The surface covered by this 64-residue minibinder lay on a pullulanase from Paenibacillus, possibly a single domain of the enzyme. It combined strands rich in charged side chains with an adjoining, largely hydrophobic loop. All structures and binding effects described here, however plausible, were computed rather than measured.

Target sequence: MFTIKEYTVETVADPFKILSGERFEFLIDLEVEEDDELHHEAGVKLRVIYAVENGAGRIVKYEFLTADTGKYIDIEMEDDELAMVAQFCDENYGQA

Starting binder: GPSPADRRFYREAREYAEREFAGMKSTRAYRYFMLVLEEASQMPLTPARRAAILALIELLRRAQ

The predicted pose of the binder on its target:
Amino acid sequence: MFTIKEYTVETVADPFKILSGERFEFLIDLEVEEDDELHHEAGVKLRVIYAVENGAGRIVKYEFLTADTGKYIDIEMEDDELAMVAQFCDENYGQA
Amino acid sequence: GPSPADRRFYREAREYAEREFAGMKSTRAYRYFMLVLEEASQMPLTPARRAAILALIELLRRAQ
């Protein structure tokens, strides 16, 4: 289990409206316990693409990345972690 | 979903962009193009979508 620290969010540009709704790219700094499989000495970030259409949001894609080099970490979120991150994105995409 | 011909177009567009814009892969413009293309590739290729993808490629070319 991880906790959310700092984050940034930006709107994904789709100037010709190929996709319906809007997409937001979150980059989230995580705090991870040292004994967790997800732990990395340089730190861990979570990149999320969050889609909002008709007021309803969903996670389209996510990646765990090493904070130093941005290398992909092949670990999946559990359902409760997905729900927590989705709620965080839903509360914060307006900051984009 | 997309036809075999549609999938060929999406694949060729991805490969073209990866090759042509190799020097800008860390940019927001490139990352967002590749994200949009990836999601679009799950849908049938309409004339409007084809034109929009080609227009995005031209925007990337000019930003280079």

Binder helix 2 crossed the strands, where R28, R31, E38 and E39 formed salt bridges, while helix 3 rested against target loop residues P15, F16 and I18. Each mutant was made from and compared with the parent sequence, meaning the best design up to that point.

Taken together, Y to F at position 32 and V to R at position 36 were predicted to bind far less tightly than the parent sequence. Binder Y32 had hydrogen-bonded to target E10 and E25, and binder V36 had nestled against target D14, I18 and L19. The mutant could not be placed reliably on the target, so the lost hydroxyl and the bulky new charge both remained possible causes.

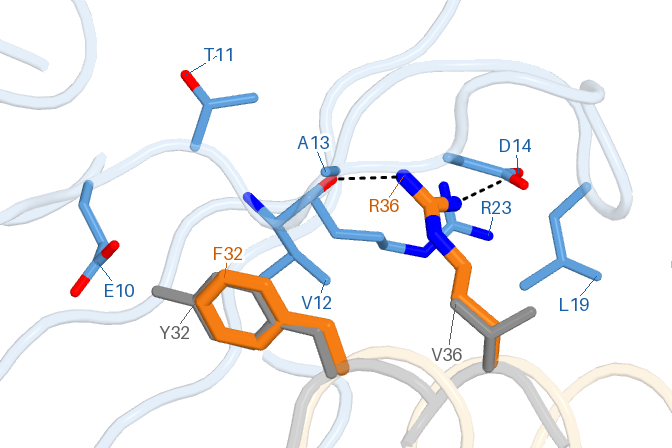
Y to F at position 32 and V to R at position 36 near target E10, D14 and L19, with old side chains gray, new ones orange and target residues blue. These views use one predicted model apiece and draw its polar contacts as dashes; the discussion ignores those that don't recur across predictions.

With R to K at position 28 applied, predicted binding was enhanced. The lysine, in helix 2, kept the salt bridge to target E10 and also lay against that residue, suggesting that the slimmer cation fitted more closely. K28 was carried forward.

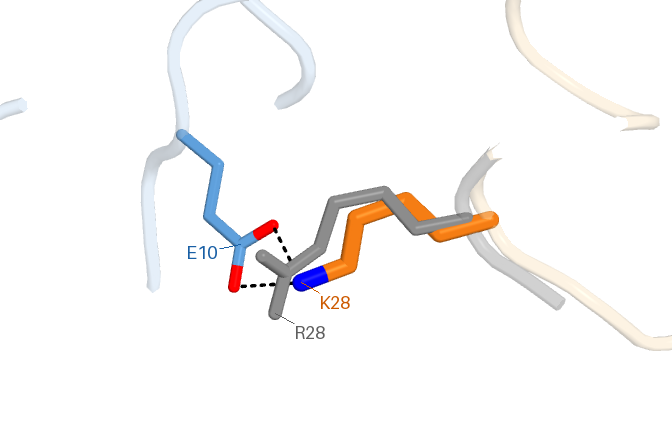
R to K at position 28, beside target E10.

The mutant with Y to L at position 32 and E to D at position 39 was judged far worse in computed binding. Binder Y32 had touched target V12, A13 and E25, while binder E39 had paired with target R23 and R58. No dependable bound structure emerged. A shorter acid might struggle to reach both arginines, but the two replacements could not be separated.

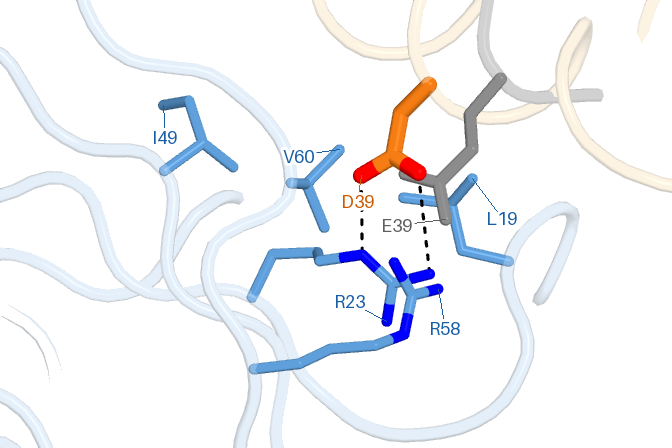
E to D at position 39, with target L19, R23, R58 and V60.

Predicted binding went up with Y to D at position 32. The aspartate stayed against target V12 and A13 and exchanged the tyrosine's hydrogen bond to E25 for one to the A13 backbone. Binder K28 lost its salt bridge but bonded to the backbone of target T11, and binder I53 met target I18. The backbone bonds may have outweighed the cost of an acid near target E25. D32 entered the parent sequence.

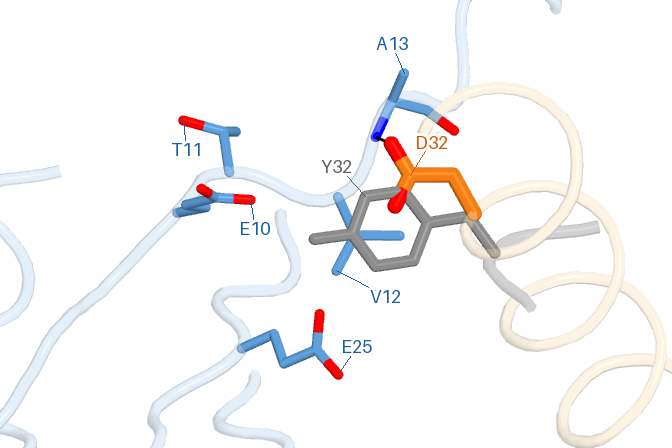
Y to D at position 32, with target V12, A13 and E25.

Taken as a pair, K to Q at position 28 and A to L at position 40 were expected to weaken binding greatly. Binder Q28 hydrogen-bonded to target E10 but gave up the T11 backbone. In helix 2, L40 pressed on target I18, which the alanine had only grazed, while binder R49 and I53 lost hold of it. Either the altered position 28 or crowding around I18 could have been responsible.

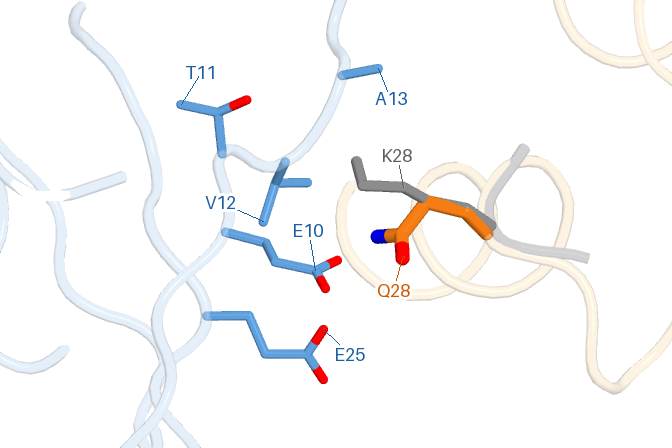
K to Q at position 28, with target E10 and T11.

With D to W at position 32 applied, modelled binding was roughly maintained. The indole spread across target E10 through A13 and hydrogen-bonded to E25, and binder K28 recovered its salt bridge. Both bonds to the target backbone at T11 and A13 disappeared, however, perhaps cancelling the benefit of wider coverage. D32 stayed.

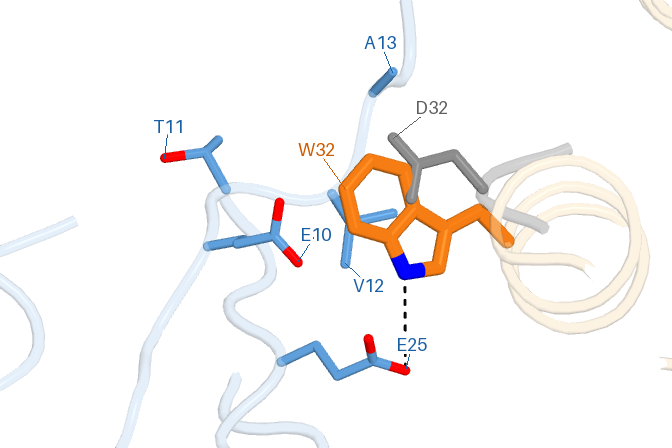
D to W at position 32, with target E10 through A13 and E25.

The mutant with R to I at position 49 was judged about equivalent to the parent sequence in predicted binding. Both side chains reached from helix 3 to target I18, although binder I53 slipped off it in the mutant. The arginine's charge seemed dispensable at this nonpolar contact, but the replacement was not kept.

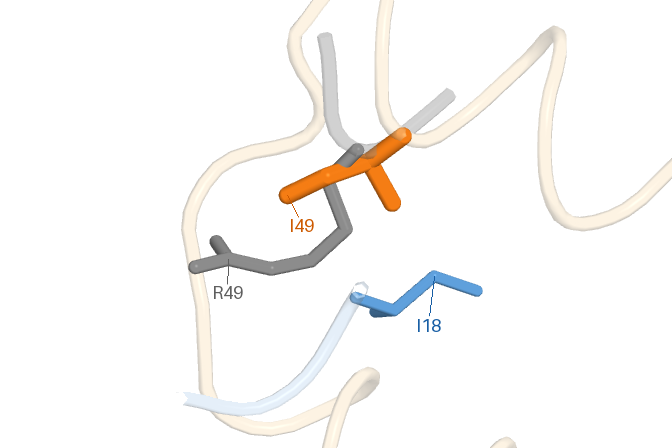
R to I at position 49, beside target I18.

Computed binding went down sharply with K to V at position 28 and E to D at position 39. Binder V28 made no lasting contact where lysine had engaged target E10 and T11. Binder D39 held on to target L19 and R23 but lost R58 and V60. Both side chains appeared too short, though their shares of the loss were unknown.

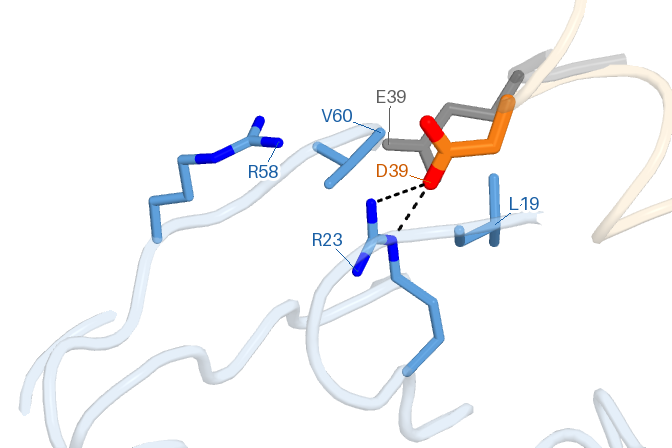
E to D at position 39, among target L19, R23, R58 and V60.

A mutant combining M to L at position 43 and A to L at position 55 was predicted to bind about as tightly as the parent sequence. Binder loop residue 43 only brushed target L19 either way, and L55 in helix 3 met target F16 as alanine had. A new hydrogen bond from binder R49 to the target I18 backbone brought no evident gain, and neither replacement was kept.

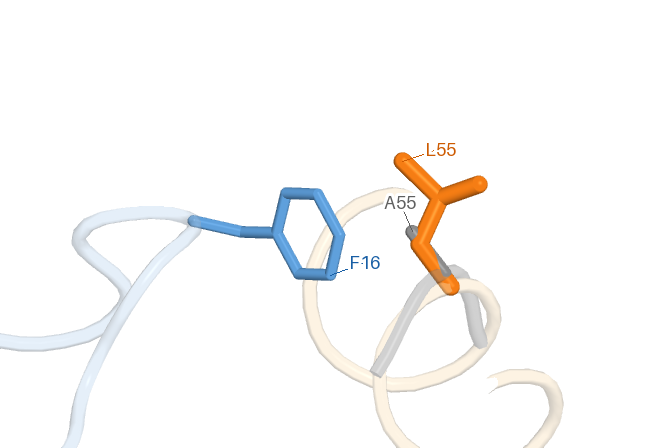
A to L at position 55, beside target F16.

With A to P at position 22 and Q to S at position 42 applied, predicted binding was essentially maintained. These binder positions, in a loop and helix 2 respectively, had no persistent contact with the target before or after. The parent sequence stood.

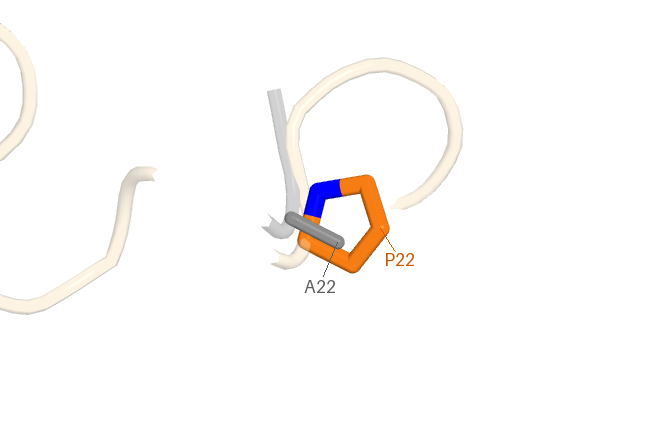
A to P at position 22, with no target residue near enough to draw.

The mutant with E to Q at position 38 was judged about equal in computed binding. The neutral amide lost the salt bridge from helix 2 to target K61, which suggested that this pair contributed little, as is common for charges exposed to water. E38 remained.

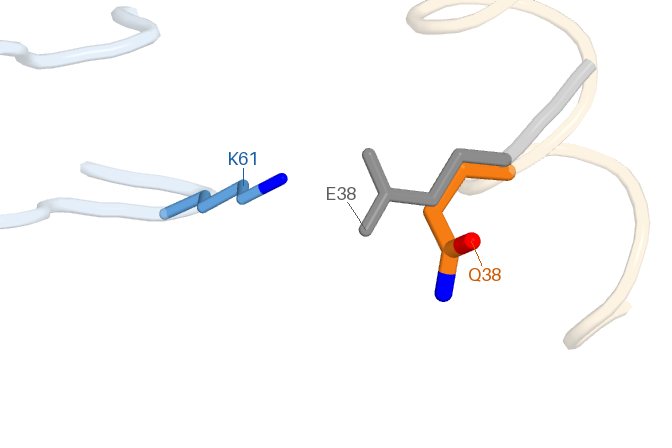
E to Q at position 38, beside target K61.

Modelled binding went up with L to I at position 35 and A to G at position 55. In helix 2, I35 retained the leucine's contacts with target V12 and I49 and added E25, whereas G55 scarcely reached target F16. Binder R31 gained a salt bridge to target E10, and binder E38 and L56 settled against target K61 and I18, respectively. The helices may have seated more snugly, though neither replacement could be credited alone. Both were carried forward.

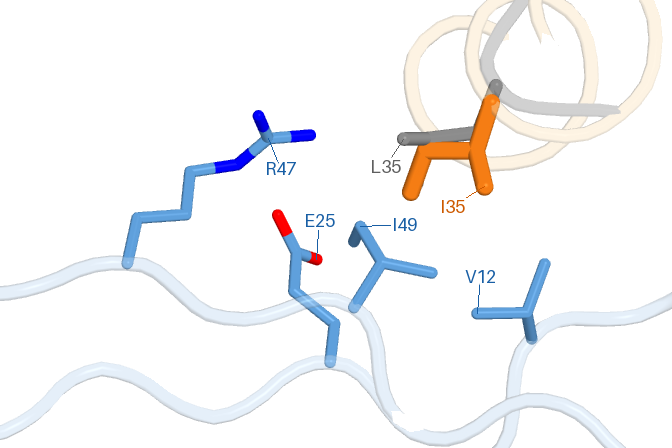
L to I at position 35, with target V12, E25, R47 and I49.

Taken alone, I to Q at position 53 was expected to leave binding about as tight as before. The glutamine in helix 3 leaned on target I18, which isoleucine had only skimmed, and binder R31 paired with target E25. Binder R49 lost I18, however, in what looked like an even exchange. I53 stayed.

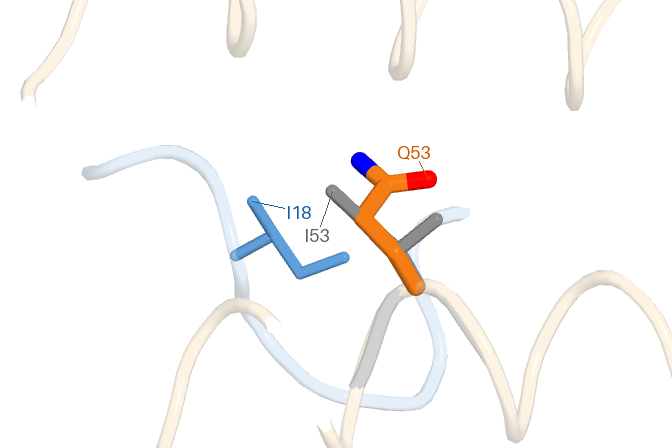
I to Q at position 53, beside target I18.

With V to D at position 36 applied, predicted binding was reduced. The aspartate still touched target D14 and L19, but lost I18 and brought a negative charge close to D14. Repulsion and poorer hydrophobic cover probably outweighed new contacts from binder F33 and M43 to the target loop.

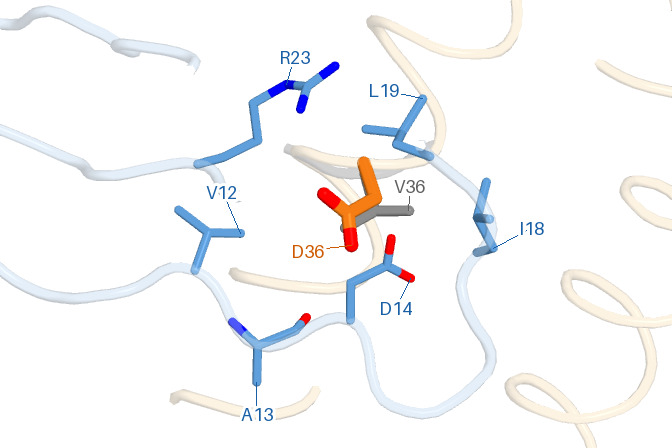
V to D at position 36, with target D14, I18 and L19.

The mutant with A to N at position 40 and L to M at position 56 was judged far worse in modelled binding. Binder L56 had covered target P15, F16 and I18, yet methionine held none of them. Binder N40 and F9 now met target I18, and binder Y16 met target F16, suggesting a shifted binding mode that either replacement might have caused.

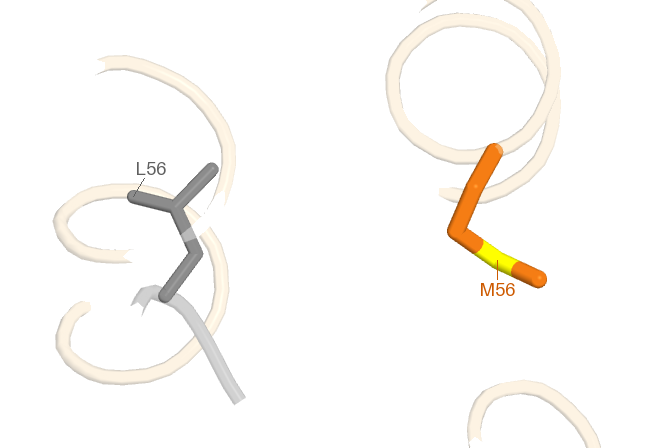
L to M at position 56, with the old binder overlaid on the new pose and no target residue near enough to draw.

Predicted binding went down steeply with E to R at position 39 and L to M at position 56. Binder R39 lost the salt bridges to target R23 and R58 and set a positive charge beside R23. Binder M56 kept only target F16 of the leucine's partners. Charge reversal was a plausible cause, but the methionine could also have contributed.

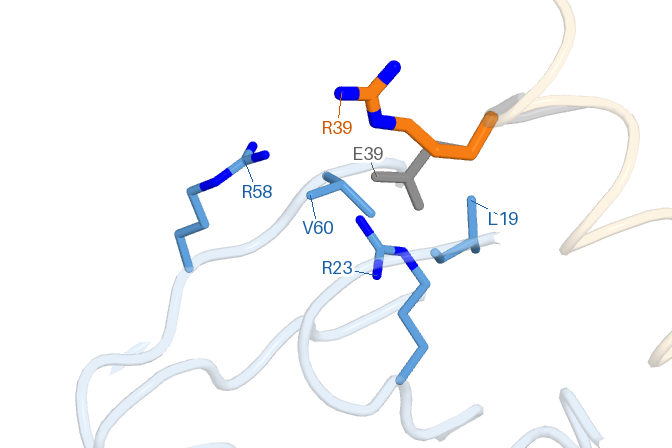
E to R at position 39, with target L19, R23, R58 and V60.

The best design overall carried K28, D32, I35 and G55. It was predicted to bind far better than the starting binder, with a confidently modelled interface.

Final binder: GPSPADRRFYREAREYAEREFAGMKSTKAYRDFMIVLEEASQMPLTPARRAAILGLIELLRRAQ

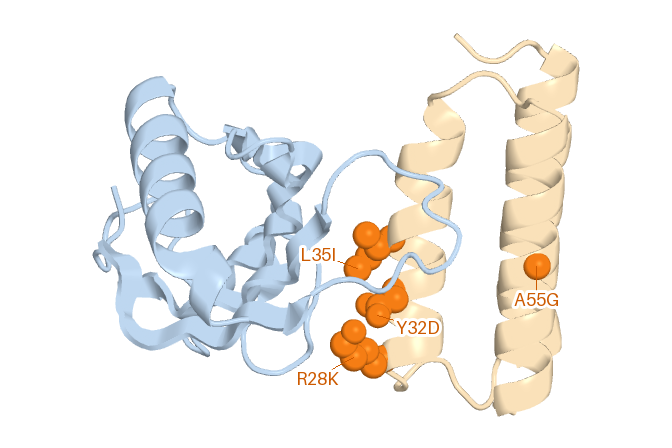
The final complex, with the target pale blue, the binder pale orange and side chains that differ from the start as orange spheres.

Along helix 2, the predictions favored lysine at 28, beside target E10 and T11, and at 32 either an aspartate bonded to the target backbone or a broad tryptophan. They favored branched hydrophobic residues at 35 and 36, over target V12, I49, I18 and L19, and a glutamate at 39 long enough to reach target R23 and R58. In helix 3, leucine at 56 covered the target's hydrophobic loop. Support for positions 35, 39 and 56 came only from paired replacements, while 38, 49, 53 and 55 tolerated the changes tried. The predictions argued against an acid at 36 and, less certainly, against an arginine there, a neutral residue at 28, a shorter or positive residue at 39, added bulk at 40 and methionine at 56.